Antibody side chains against adenosylmethionine decarboxylase

The target was adenosylmethionine decarboxylase, an enzyme of polyamine synthesis, from a Euryarchaeota archaeon. The site was a mostly helical surface that mixed charged and hydrophobic side chains, and the binder was an antibody Fv. All structures and binding effects described here came from computation rather than experiment.

Target sequence: MARFNPDFGGDRVVKAHGKHVYIDFTGYQYDELNNGEKILEIMIQSTRFANIRPVFSHVEEFHGQGSPPGFAAVVLLDESHITAHCYYEKGWLAFDAFTCGDGNPDLIADYITRNLEIKMPGLRQMRRELVDRFLHNDHEEAVID

Starting design: VH: QVQLQESGPGLVKPSETLSLTCTVSGFSVSDYYLHWVRQAPGKGLEWLGVIFPTGWAFYNTPFTSRLTISVDTSKNQFSLKLSSVTAADTAVYYCARDERTIIAHWGQGTLVTVSS VL: EIVLTQSPDFQSVTPKEKVTITCRASQSVSKYLHWYQQKPDQSPKLLIKHASTLQSGIPSRFSGSGSGTDFTLTINSLEAEDAATYYCQQFHDMLVTFGQGTKLEIK

Binder residues carry the label HC for heavy chain or LC for light chain, and unlabelled residues belong to the target. Numbering is sequential along each chain. Each step made one or more swaps in the working design, the best variant up to that point, and was compared with it.

Step 1 was HC T54S + LC M94F. The threonine had touched D106 and hydrogen-bonded to D110, while the methionine lay against F49, Y111 and R114. The pair was predicted to impair binding severely and was dropped. No reliable bound structure emerged. A rigid ring may have crowded the methionine's space, but the loss of the threonine's methyl group could also have mattered.

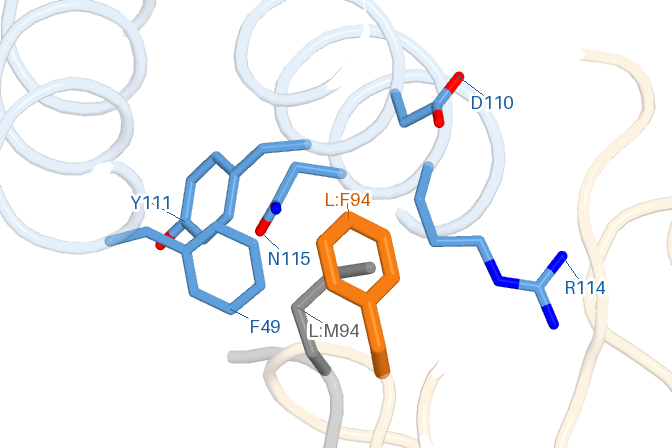
LC M94F, with the old side chain in gray, the new one in orange, and target residues including F49, Y111 and R114 in blue. In every panel, a dashed line is a polar contact in that particular model; the text follows the consensus of the predictions, so the two can differ.

Step 2, HC R100W, replaced an arginine that rested against the target's R124, positive charge beside positive charge. The variant was a far poorer predicted binder, so the starting design stayed. Its placement on the target was too uncertain to show why, but removing a like charge by way of a bulky ring had not helped.

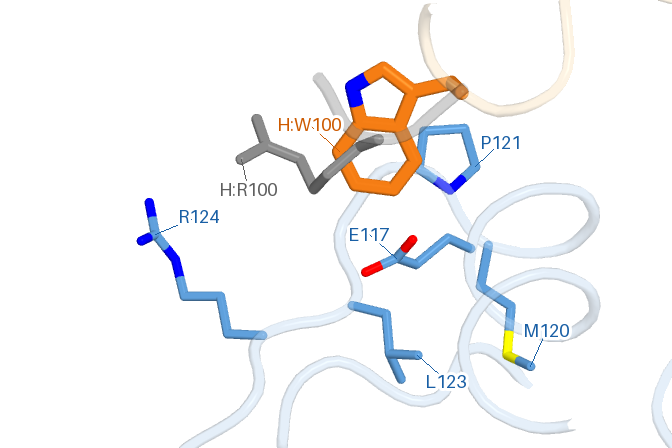
HC R100W near target E117, P121 and R124.

Step 3 combined HC Y33E + HC T101L. The tyrosine had leaned on R114, and the threonine on E117 and I118. Together the swaps were predicted to diminish binding sharply, and neither was kept. Although a glutamate could in principle pair with R114, the complex could not be modelled with confidence, and neither swap could be singled out.

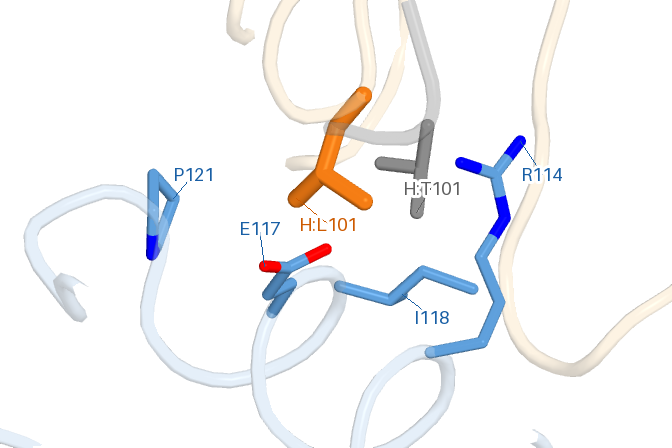
HC T101L beside target R114, E117 and I118.

In step 4, HC D98W exchanged an aspartate that formed a salt bridge with R114. The result was expected to be a much weaker binder and was discarded. Again there was no dependable structure to inspect. Plausibly, a large neutral ring fitted poorly where a short acid had met the arginine.

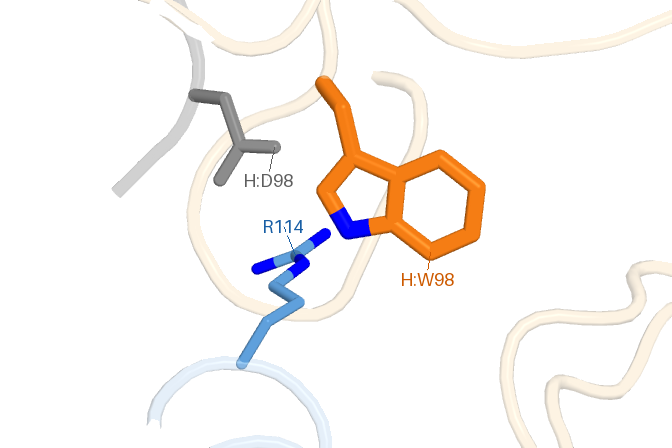
HC D98W with target R114.

Step 5 made two swaps in the third light-chain binding loop, LC F91N + LC M94V. The phenylalanine had contacted R114 and I118, and the methionine F49, Y111 and R114. This pair was predicted to boost binding greatly, and it became the working design.

LC N91 touched I118, and LC V94 lay against Y111 and R114. Around them, HC F58 reached Y111, LC L95 reached F49, and HC T101 gained a backbone hydrogen bond with R114. HC R100 lost its like-charge contact with R124, and LC Y32 lost a hydrogen bond to the K119 backbone. Smaller side chains may have let both chains settle more favorably around R114, though the share due to each swap was unknown.

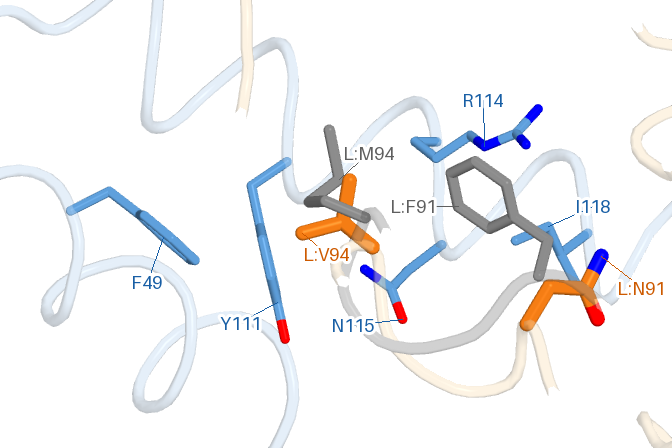
LC F91N + LC M94V facing target F49, Y111, R114 and I118.

Step 6 tried HC W56N, at a tryptophan that had spread across N104, D106 and L107. The swap was predicted to improve binding and was carried forward with the two light-chain swaps. The asparagine kept the L107 contact and added a hydrogen bond to D110. A compact amide able to donate a hydrogen bond probably suited this acidic patch better than a broad ring.

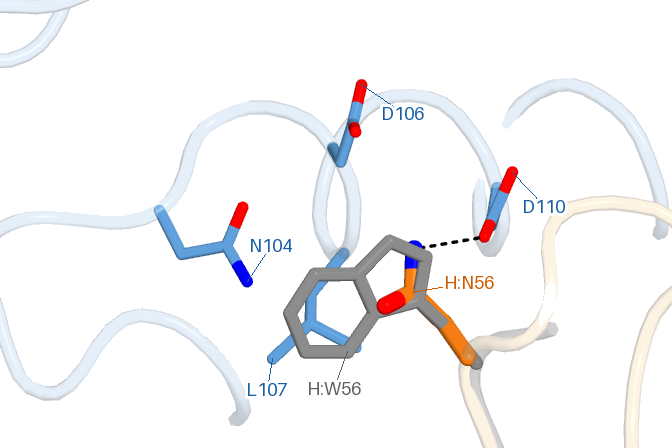
HC W56N among target N104, D106, L107 and D110.

Step 7 was LC D93I. In the working design, this aspartate made a salt bridge with R48 and a hydrogen bond to Y111. Predicted binding was about the same, and the aspartate stayed. The isoleucine only grazed Q45 and N115, while LC H92 gained a backbone hydrogen bond with K119 and LC V94 lost contact with F49. The aspartate's bonds may have been worth little overall, as often happens when polar groups must give up water to pair.

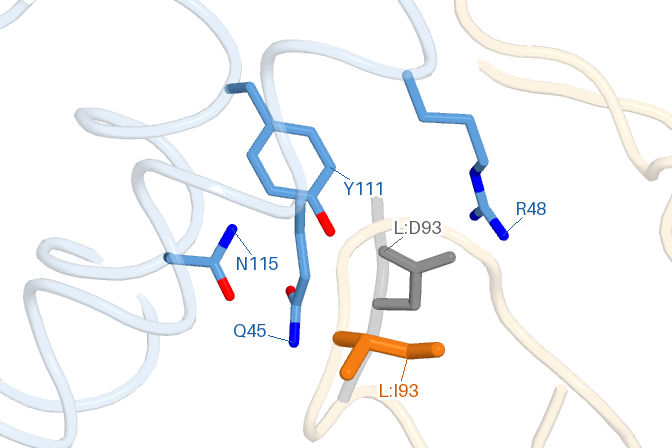
LC D93I near target Q45, R48, Y111 and N115.

Step 8, LC L95S, changed a leucine that rested on F49. The swap left predicted binding essentially unchanged and was not adopted. Serine found no lasting partner on the target, and both the LC N91 contact with I118 and the LC D93 bridge to R48 disappeared. These contacts therefore seemed dispensable.

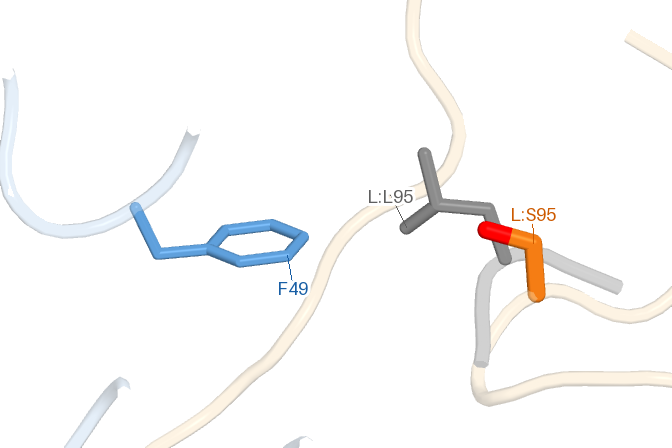
LC L95S with target F49.

In step 9, HC H35W replaced a histidine that only brushed R114. The variant was expected to bind about as well as the working design, which was retained. The tryptophan made no consistent target contact. R114 lost its salt bridge with HC D98 and its backbone hydrogen bond with HC T101, and HC F58 left D110. However, R114 gained backbone hydrogen bonds with LC N91 and LC D93, which may have compensated.

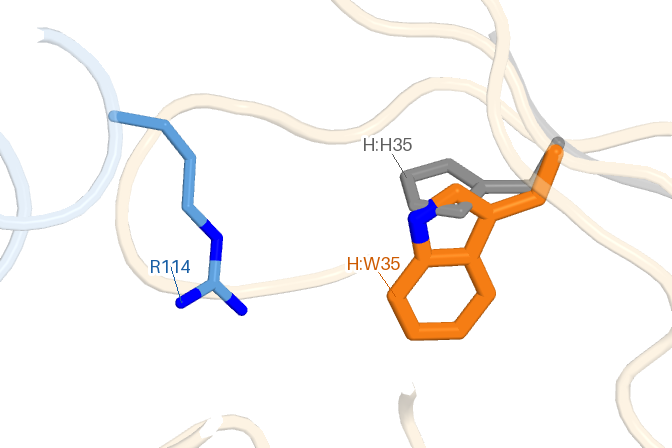
HC H35W with target R114.

Step 10 paired HC Y33W + LC N91Y. The tyrosine had lain against R114 and E117, hydrogen-bonding to the latter, and the asparagine had touched I118. A far poorer predicted binder resulted, and it was set aside.

HC W33 held R114 but not E117, while LC Y91 contacted I118 and hydrogen-bonded to R114. Other hydrogen bonds appeared, but the links from HC T101 to R114, HC F58 to D110 and LC D93 to R48 were lost. The HC T101 bond had also been absent with LC F91, suggesting that a ring there altered the fit, although the tryptophan could have contributed to the decline.

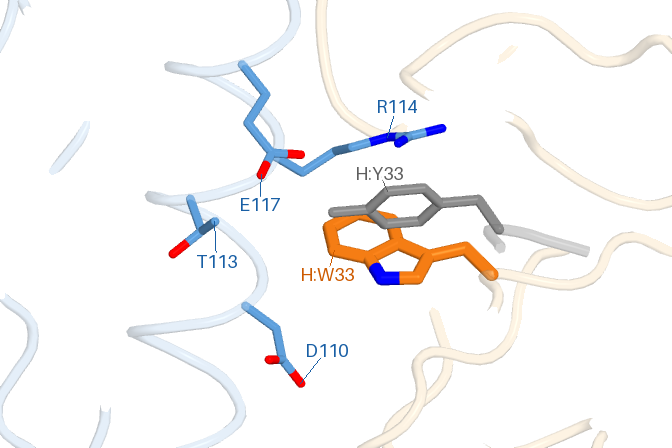
HC Y33W beside target D110, T113, R114 and E117.

Step 11 was HC F52Y + HC N56G. The phenylalanine had covered D110 and R114, and the asparagine had touched L107 and hydrogen-bonded to D110. These swaps were predicted to impair binding heavily and were not kept. Tyrosine preserved the ring's contacts, whereas glycine scarcely reached L107 or D110. R114 traded heavy-chain bonds for light-chain ones, much as in step 9, so that trade alone was an unlikely explanation. The lost amide, a more flexible loop or the added hydroxyl might each have been responsible.

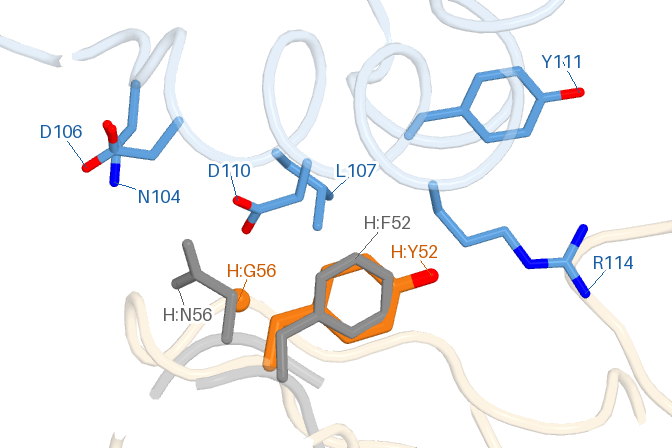
HC F52Y + HC N56G near target L107, D110 and R114.

Step 12, HC F58E, replaced a ring that sat against F49, L107, D110 and Y111. This variant was expected to be a weaker binder, so the phenylalanine remained. Glutamate kept only the F49 contact, and the links from HC T101 to R114, LC N91 to I118 and LC D93 to R48 also went. A negative charge was probably ill suited to a largely hydrophobic patch bordered by D110.

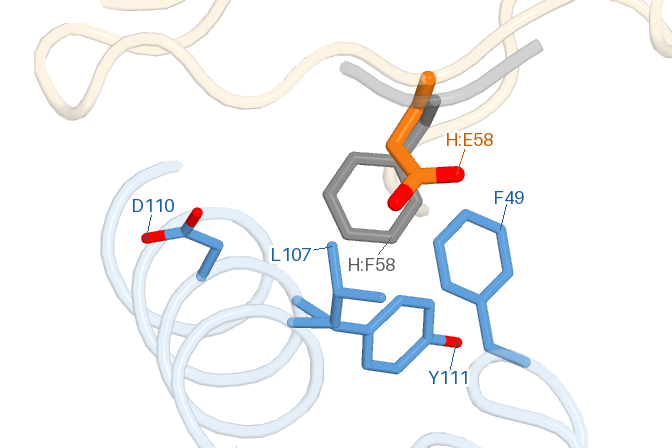
HC F58E facing target F49, L107, D110 and Y111.

Step 13 introduced two acids, HC Y33D + LC Y32E. The heavy-chain tyrosine had engaged R114 and E117, and the light-chain tyrosine I118 and K119. Predicted binding hardly moved, and the working design stood. HC D33 formed a salt bridge with R114, while LC E32 still touched I118. The new charge pair may have offset the lost ring contacts. An acid at HC position 33 was thus tolerated here, although the different acid, partner swap and background prevented a direct comparison with step 3.

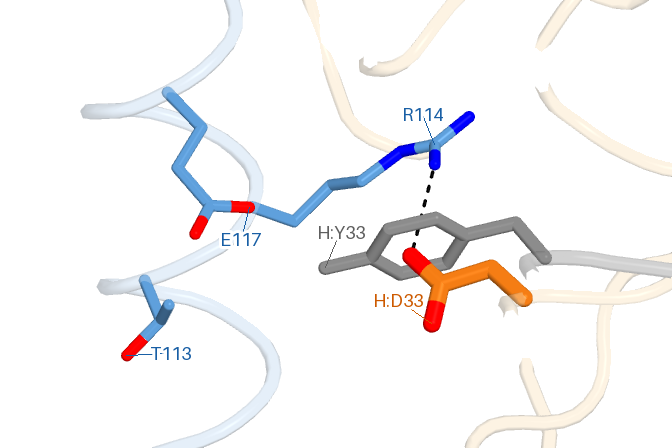
HC Y33D beside target T113, R114 and E117.

In step 14, HC F52V shortened the side chain that lay over D110 and R114. The variant was neither a better nor a poorer predicted binder, and it was not taken up. Valine retained D110 but no longer reached R114, which suggested that the ring's contact with the arginine added little.

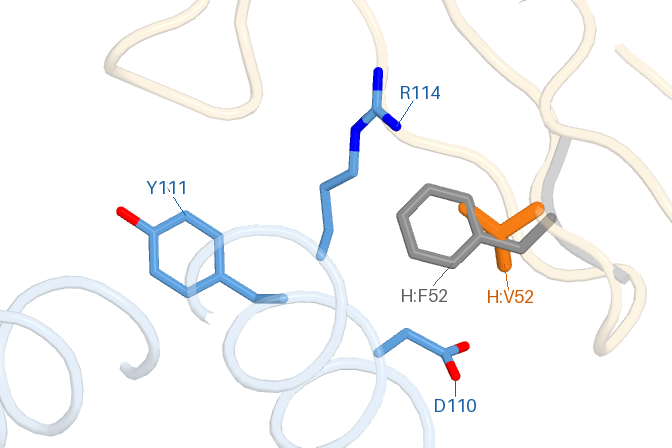
HC F52V near target D110, Y111 and R114.

The best design overall was the one from step 6, carrying HC W56N + LC F91N + LC M94V. It was expected to be a much stronger binder than the start, and its interface was modelled with confidence.

Final design: VH: QVQLQESGPGLVKPSETLSLTCTVSGFSVSDYYLHWVRQAPGKGLEWLGVIFPTGNAFYNTPFTSRLTISVDTSKNQFSLKLSSVTAADTAVYYCARDERTIIAHWGQGTLVTVSS VL: EIVLTQSPDFQSVTPKEKVTITCRASQSVSKYLHWYQQKPDQSPKLLIKHASTLQSGIPSRFSGSGSGTDFTLTINSLEAEDAATYYCQQNHDVLVTFGQGTKLEIK

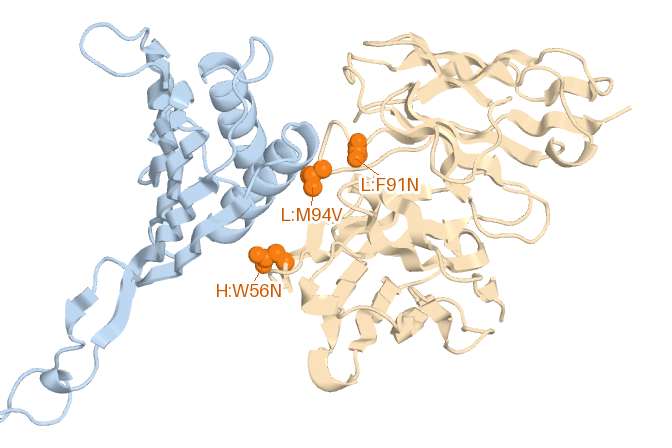
The whole final complex, with the target in pale blue, the binder in pale orange, and HC N56, LC N91 and LC V94 as orange spheres.

The predictions favored a binder that surrounded R114 and matched the surfaces on either side of it. At D110 they favored compact hydrogen-bond donors, HC T54 and HC N56. Over F49, L107 and Y111 they preferred the hydrophobic ring of HC F58 to an acid. Around R114, E117 and I118, the favored arrangement used an acid at HC D98, a tyrosine at HC Y33 and a small residue at HC T101, together with the modest side chains of LC N91 and LC V94.

There was more latitude at HC positions 35 and 52 and LC positions 93 and 95, each of which tolerated a single swap. The changes to avoid, by these predictions, were tryptophan at HC 56, 98 or 100 and glutamate at HC 58. Rings at LC 91 or 94 and glycine at HC 56 also looked unfavorable, though only on the evidence of paired swaps.